# Fitting a minibinder to a sigma factor domain protein

This site asks a binder to solve two chemical problems at once: to cover a patch of leucines and valines, and to accommodate the positively charged arginines around it. Nonpolar side chains gain from leaving water, whereas charged ones pay for burial unless they find a partner.

The target is an RNA polymerase sigma factor 70 region 4 type 2 domain-containing protein from Actinomycetota.

Target sequence: MDVRADEDEFVAFVGDVEPRLRRALVALRGADRGRDAAAEALAWAWEHWAEVRRMQNPAGYLYRVGQSRSRARRIRLLPARAEAAPPDSIDLVRALRTLTERQRTAVVLVHGCGWSYDDVAEALEVSKSSVGTHVQRGLERLRDELGEEQA

Starting binder, 67 residues: STSEEEDAAFEAEAAARLDELAALPGKGKFLNDFIAEAREELKSPDRFVRQVAVMETNIVGPLFLHP

Computed backbone of the complex, before any changes:
Amino acid sequence: MDVRADEDEFVAFVGDVEPRLRRALVALRGADRGRDAAAEALAWAWEHWAEVRRMQNPAGYLYRVGQSRSRARRIRLLPARAEAAPPDSIDLVRALRTLTERQRTAVVLVHGCGWSYDDVAEALEVSKSSVGTHVQRGLERLRDELGEEQA
Amino acid sequence: STSEEEDAAFEAEAAARLDELAALPGKGKFLNDFIAEAREELKSPDRFVRQVAVMETNIVGPLFLHP
């Protein structure tokens, strides 16, 4: 492989993807586990750069890689209840837990992290239309849980 | 540099969004508590605390600013 050209391209890719991937995994897995998951996903991306550079939605794909690796490390390093909301945290975290996993992930990625529907569809392995439905239903549920006046 | 500048921009946007939320009439306990806590979290020296505050503000905004 042309190491210098590939390294330059990979560095540019990381500059674009790392902040988005890290914010997503931190938001959904917690600071320590999310950061580790993002780093492992990007290490995997370098090892498979020929494949990753051709992907249509690499952020969504790498989210799945980080989720898989993070789960294994979380089992070894994370207390069983670390995924629960911290004591006396803001009520939003508790409201987010009332959503289905797909609704919660879609809302957090789309609104919380600014991900495109294409990237979220890749991350969840669903259609873009399904992402839209998950977001809409997730927001409706959050309004109900947080006492927001119905629209 | 780009990551830090990007973080600062998102944090500034979140602070502005919290100002918009604070200006809403008739806010309940959740929103008042959320605004106060998010404003404090945006002052945190821990960048991950700030990132969570930004993410949460981005979710809360659509719930209340676009009824």
């Amino acid at each position: 492989m042309d190491v210098r050209a590939d390294e330059d391209e990979f560095v540019a890719f990381v500059g674009d993807v790392e902040p988005r991937l890290r914010r997503a995994l931190v938001a959904l897995r917690g600071a320590d586990r999310g950061r580790d998951a993002a780093a492992e996903a990007l290490a995997w991306a370098w090892e498979h750069w020929a494949e990753v550079r051709r992907m249509q939605n690499p952020a969504g794909y790498l989210y799945r890689v980080g989720q898989s690796r993070s789960r294994a490390r979380r089992i070894r390093l994370l207390p069983a209840r670390a995924e629960a909301a911290p004591p006396d945290s803001i009520d939003l975290v508790r409201a987010l837990r009332t959503l289905t996993e797909r609704q919660r992930t879609a809302v957090v990625l789309v609104h919380g992290c600014g991900w495109s529907y294409d990237d979220v569809a890749e991350a969840l392995e669903v259609s873009k239309s399904s992402v839209g439905t998950h977001v809409q239903r997730g927001l409706e549920r959050l309004r109900d849980e947080l006492g927001e006046e119905q629209a | 540099s780009t990551s830090e500048e990007e973080d600062a921009a998102f944090e500034a946007e979140a602070a502005a969004r919290l100002d918009e939320l604070a200006a809403l009439p008739g806010k309940g306990k959740f929103l008042n508590d959320f605004i106060a806590e998010a404003r404090e979290e945006l002052k945190s020296p821990d960048r991950f605390v700030r990132q969570v505050a930004v993410m949460e503000t981005n979710i809360v905004g659509p719930l209340f600013l676009h009824p």

The binder's third helix supplies most of the interface, running from target R22 and V26 past V108 and G112 to L139 and R143. All structures here are computed, and each change in binding is a prediction rather than a measurement. Every round alters the reference, meaning the best design so far, and is compared with it.

## Round 1: F34M and H66E

What happens with methionine in helix 2 and glutamate in the binder's tail?

Prediction: Predicted affinity decreases, so the starting design stays the reference. Neither F34 nor M34 has a steady target partner. E66 gains a backbone hydrogen bond to target R143, which histidine only grazes, but binder N58 loses its hold on target G112. That loss may matter, though neither substitution can be blamed alone.

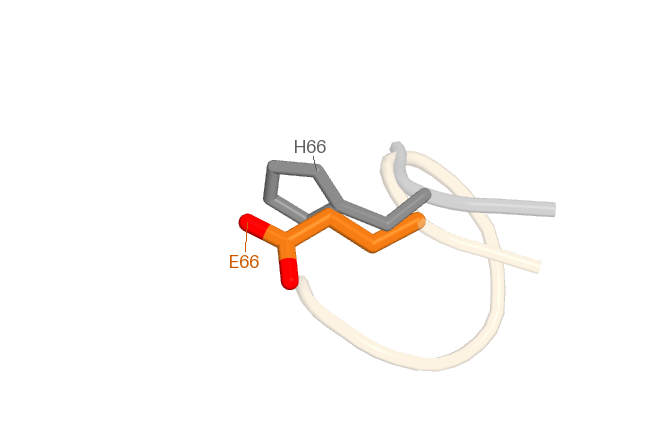
H66E, with the old side chain gray and the new orange; target residues, blue in close-ups, are too distant to appear here. In every panel, a dashed line is a polar contact in that particular model; the text counts only contacts that most of the models share.

## Round 2: E6S and E37S

How does the binder respond when glutamates in helices 1 and 2 become serines?

Prediction: Predicted affinity holds about steady, and the reference stands. Position 6 only brushes target R23 either way, while S37 gains a hydrogen bond to target R81. Neither glutamate has a firm partner in the reference, which may explain the tolerance.

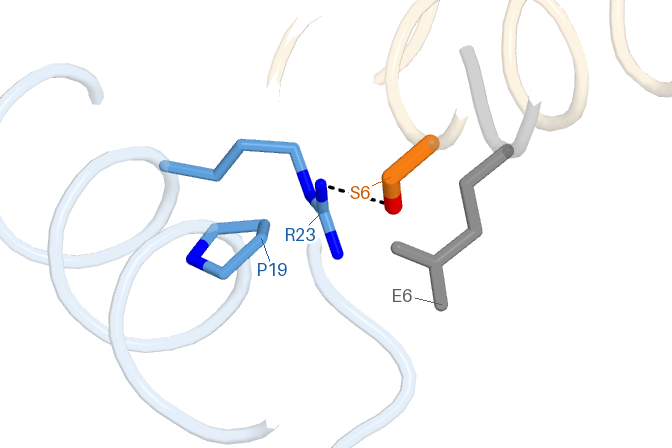
E6S beside target P19 and R23.

## Round 3: D7F

What follows when an aspartate in helix 1 becomes phenylalanine?

Prediction: Predicted affinity decreases sharply, and D7 stays. The aspartate forms a salt bridge with target R23, whereas the ring finds no lasting contact. The likely cost is taking a negative partner away from this arginine.

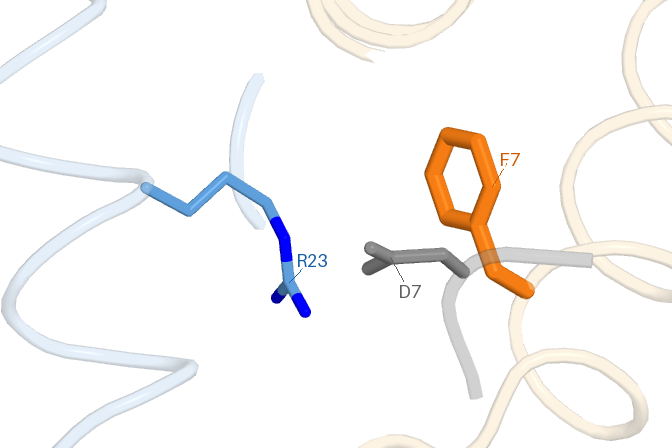
D7F with target R23.

## Round 4: F48E

How does glutamate compare with phenylalanine early in helix 3?

Prediction: There is little change in predicted affinity, so F48 remains. The ring rests against target V26 and A31, while glutamate instead forms a salt bridge with target R35. Charge pairing apparently makes up for the lost nonpolar contact.

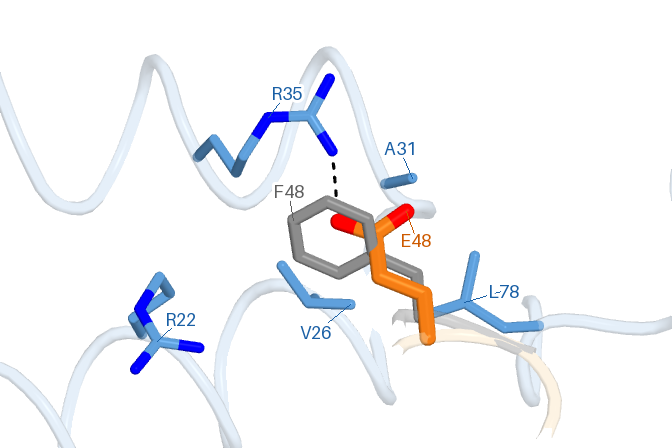
F48E among target R22, V26, A31, R35 and L78.

## Round 5: Q51K and F64Y

What do lysine and tyrosine bring to helix 3?

Prediction: Predicted affinity decreases steeply, and the pair is dropped. In the reference, Q51 hydrogen-bonds to target R22 and lies against R23, while F64 touches target E148. The variant cannot be placed reliably, so its contacts are unknown. Repulsion between lysine and the arginines is plausible, but tyrosine may contribute too.

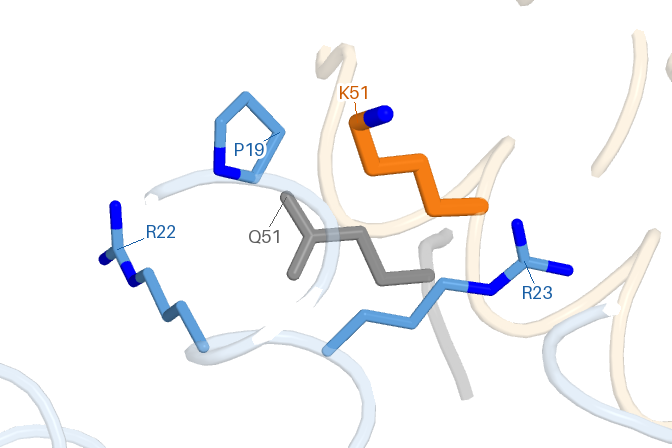
Q51K near target P19, R22 and R23.

## Round 6: I59N

What if an isoleucine in helix 3 becomes the similarly sized asparagine?

Prediction: A large decrease in predicted affinity leaves I59 in place. Isoleucine nestles among target V107, V108, H111 and G112, and no dependable binding arrangement emerges for the variant. An amide would probably give up hydrogen bonds to water without recovering them in this largely nonpolar patch.

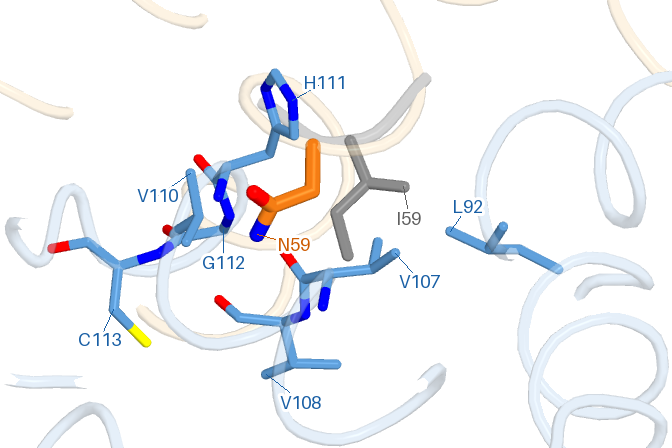
I59N, overlaid on the reference pose, with target residues including V107, V108, H111 and G112.

## Round 7: F48D and Q51N

How do aspartate and a shorter amide fare together in helix 3?

Prediction: Predicted affinity increases, and this design becomes the reference. D48 keeps phenylalanine's contact with target V26 and adds salt bridges to R22 and R35. N51 preserves glutamine's contacts with target R22 and R23, although binder P62 loosens from target H111 and R143. The new charge pairing is an attractive explanation, but F48E alone is neutral and neither substitution here is tested separately.

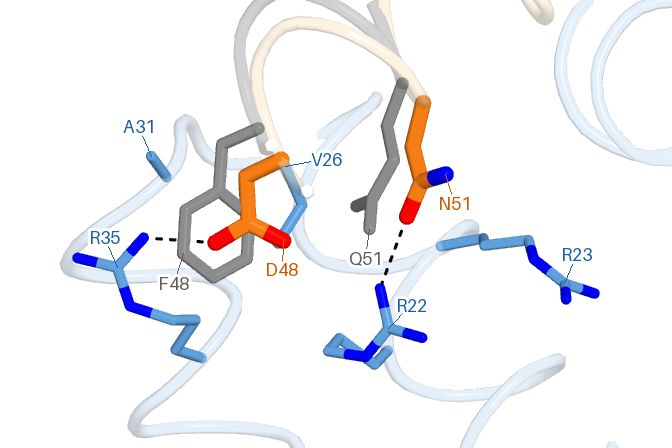
F48D and Q51N with target R22, R23, V26, A31 and R35.

## Round 8: F10D and M55S

What comes of turning nonpolar residues in helices 1 and 3 polar?

Prediction: Predicted affinity stays about level, and neither is adopted. D10 replaces the ring's contact with target R23 with a salt bridge, while binder E6 and D7 lose theirs. S55 gives up methionine's contacts with target A27 and V108 but hydrogen-bonds to R23 and the G112 backbone. Gains and losses seem to cancel, and R23 still has an acidic partner.

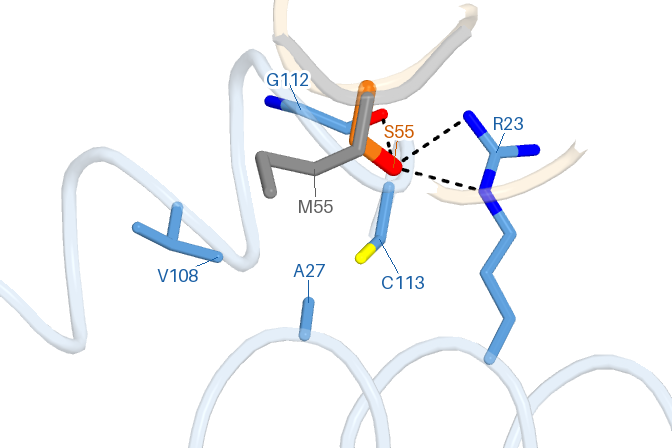
M55S with target R23, A27, V108, G112 and C113.

## Round 9: K29L and F30V

What is the effect of neighboring leucine and valine in helix 2?

Prediction: Predicted affinity decreases greatly, and the reference is kept. K29 only skims target S89, and L29 has no steady partner. F30 spans target I90, D91, L92 and L146, whereas V30 meets I90 and Q150. The binder shifts, and its N51 loses the hydrogen bond to target R22. The ring may help seat the binder, though its role is not isolated.

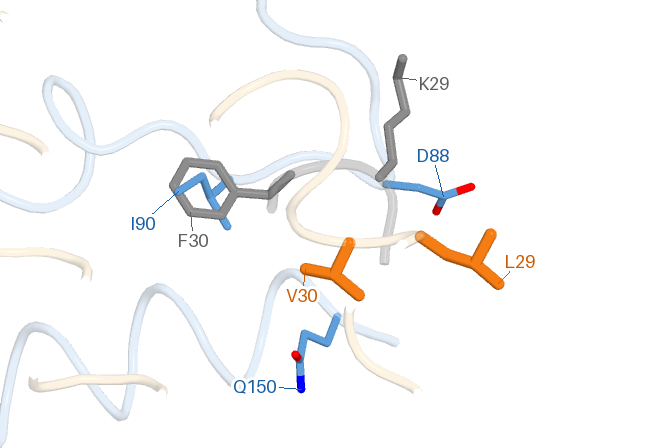
F30V and K29L, with the old binder overlaid on the new pose, near target D88, I90 and Q150.

## Round 10: D48V and M55Y

How does helix 3 do with valine and tyrosine at these positions?

Prediction: The pair brings a large decrease in predicted affinity and is discarded. V48 touches target A31 but lacks aspartate's salt bridges to R22 and R35. Y55 keeps methionine's partners, target A27, V108 and G112. Binder N51 disengages from target R22 and R23, while binder P62 regains its earlier contacts. Lost charge pairing, tyrosine's bulk or both could be responsible.

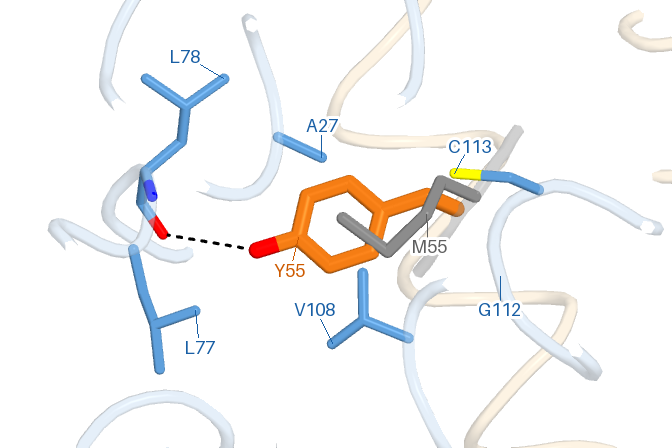
M55Y with target residues including A27, V108 and G112.

## Round 11: P62E

What happens when proline late in helix 3 becomes glutamate?

Prediction: Predicted affinity increases, and E62 joins the reference. Proline scarcely reaches target R143, while glutamate lies against H111 and L139 and makes a backbone hydrogen bond to R143. Binder H66 also bonds to R143, and target R22 exchanges its links to binder D48 and N51 for one to S3. E62 forms no salt bridge, so the benefit may come from closer packing or from removing proline, which lacks the backbone NH that helices use.

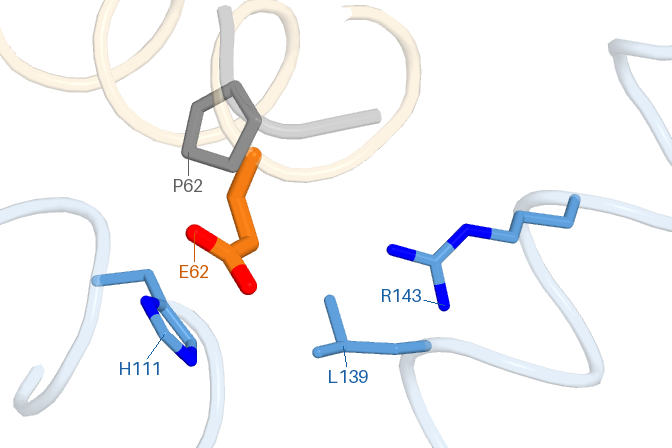
P62E beside target H111, L139 and R143.

## Round 12: F10L and N51H

How do leucine in helix 1 and histidine in helix 3 compare with the reference?

Prediction: Predicted affinity is essentially unchanged, and the reference stands. Both positions lean on target R23 before and after, suggesting that this contact accepts several shapes. Target R22 switches back from binder S3 to D48.

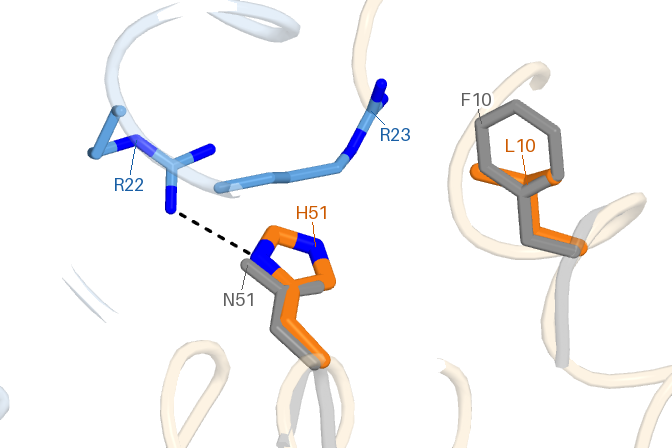
N51H and F10L with target R22 and R23.

## Round 13: E37Y and E56M

What if glutamates in helices 2 and 3 become tyrosine and methionine?

Prediction: With predicted affinity about the same, neither is carried forward. Both glutamates form salt bridges with target R81 in the reference. Their replacements touch target I90 instead, and position 56 keeps its contact with L92. Added nonpolar contact may offset the bridges, or the bridges may be worth little.

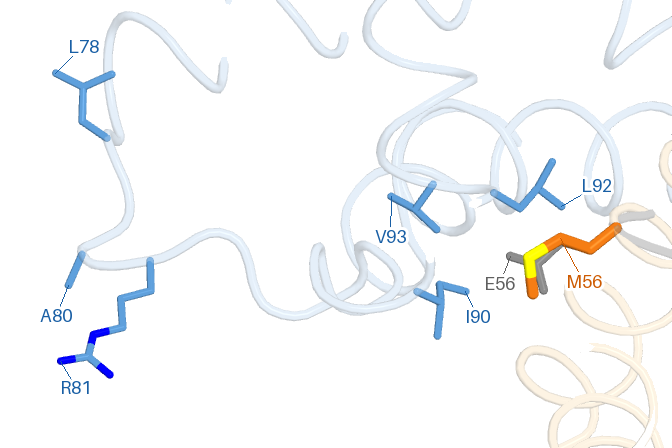
E56M with target residues including R81, I90 and L92.

## Round 14: N58A

What does trimming this helix 3 asparagine to alanine do?

Prediction: It decreases predicted affinity, so N58 stays. Alanine still touches target G112 but cannot make asparagine's hydrogen bond to that residue's backbone. Binder E6 also loses its salt bridge to target R23. The missing hydrogen bond is a plausible cause, echoing round 1.

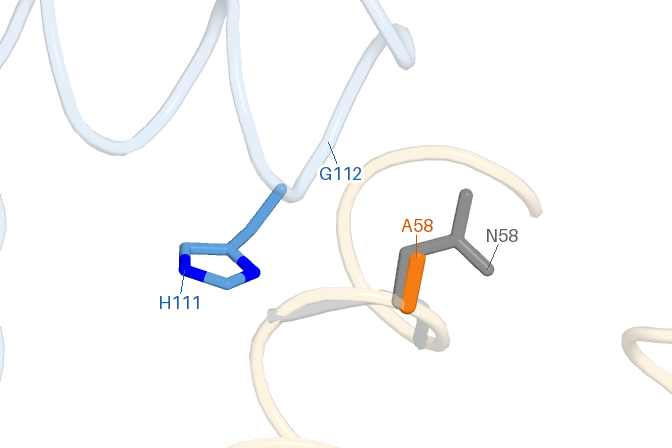
N58A next to target H111 and G112.

## Round 15: E6A

And what does alanine do in place of a helix 1 glutamate?

Prediction: Predicted affinity hardly moves, and E6 is retained. Alanine gives up the salt bridge to target R23 and touches P19, while binder S3, D7 and N51 gain polar contacts nearby. The E6 bridge thus looks replaceable, which strengthens the hydrogen-bond reading of round 14.

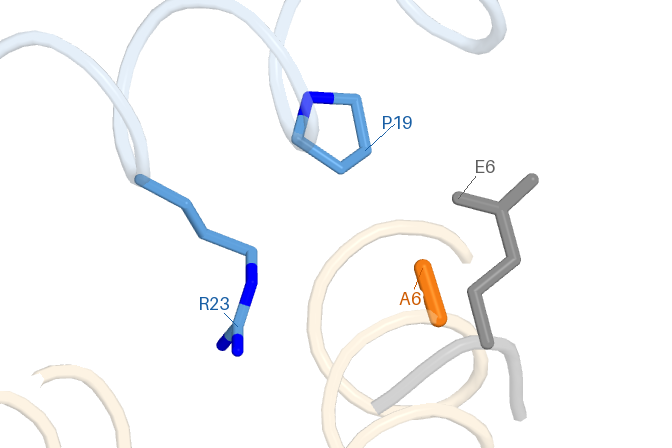
E6A near target P19 and R23.

## Round 16: E56Q and E62N

What results when two acids in helix 3 become neutral amides?

Prediction: Predicted affinity remains similar, leaving the reference in place. Q56 loses the bridge to target R81 but still touches L92. N62 keeps only target H111, and binder positions 62, 63 and 66 lose their backbone hydrogen bonds to R143. New ones from binder G28 and F30 to target E148 may compensate. The gain in round 11 therefore seems not to require a negative charge.

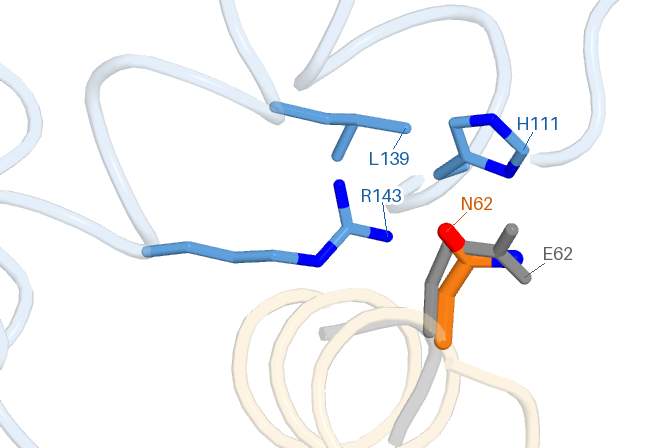
E62N with target H111, L139 and R143.

## Round 17: E41Y and E56R

How does the binder fare with tyrosine in helix 2 and a charge reversal in helix 3?

Prediction: No clear change in predicted affinity results, and the pair is not adopted. E41 only grazes target R81, and Y41 has no stable contact. R56 forfeits the bridge to R81 yet stays against target L92, as does every residue tried there. Charge appears to matter little at position 56.

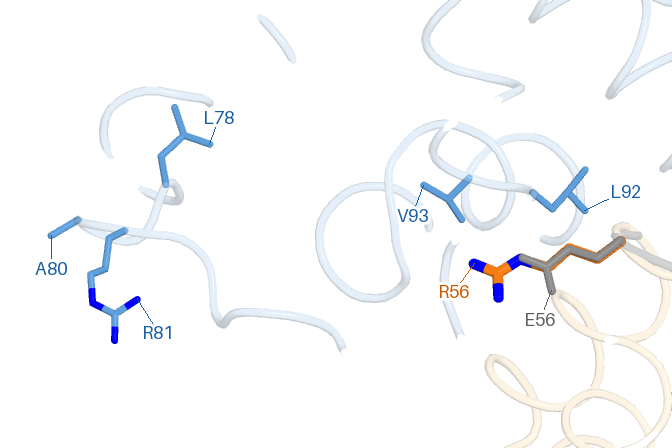
E56R among target L78, A80, R81, L92 and V93.

## What this target wants from a binder

The best design carries F48D, Q51N and P62E, and its predicted affinity is far higher than that of the start, with a confidently modelled interface.

Final binder: STSEEEDAAFEAEAAARLDELAALPGKGKFLNDFIAEAREELKSPDRDVRNVAVMETNIVGELFLHP

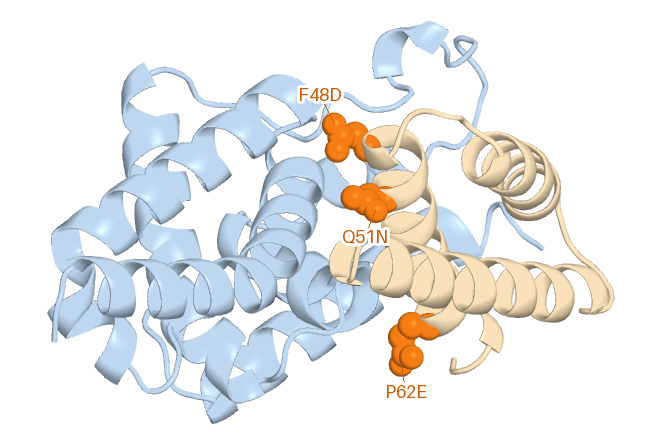
The final complex, with the target pale blue, the binder pale orange and side chains that differ from the start as orange spheres.

The predictions favor a nonpolar center: isoleucine at binder position 59 against target V107 and V108, and probably a large ring at 30 against L92 and L146. Binder V60 and L63 extend this surface but are untested.

Around that center, they favor well-placed polar groups: an acid for target R23, supplied by binder D7, and asparagine at 58 to bond with the target's G112 backbone. Aspartate at 48, facing target R35, is favored together with asparagine at 51. Position 62 does better with glutamate than proline, and asparagine also appears acceptable. Binder positions 6, 10, 37, 41 and 56 tolerate the substitutions tried.

The predictions argue against making position 59 polar, stripping the amide from 58, or removing the acid at 7 without a replacement. Less certainly, because each comes in a pair, they discourage lysine at 51, a small side chain at 30, and valine at 48 combined with tyrosine at 55.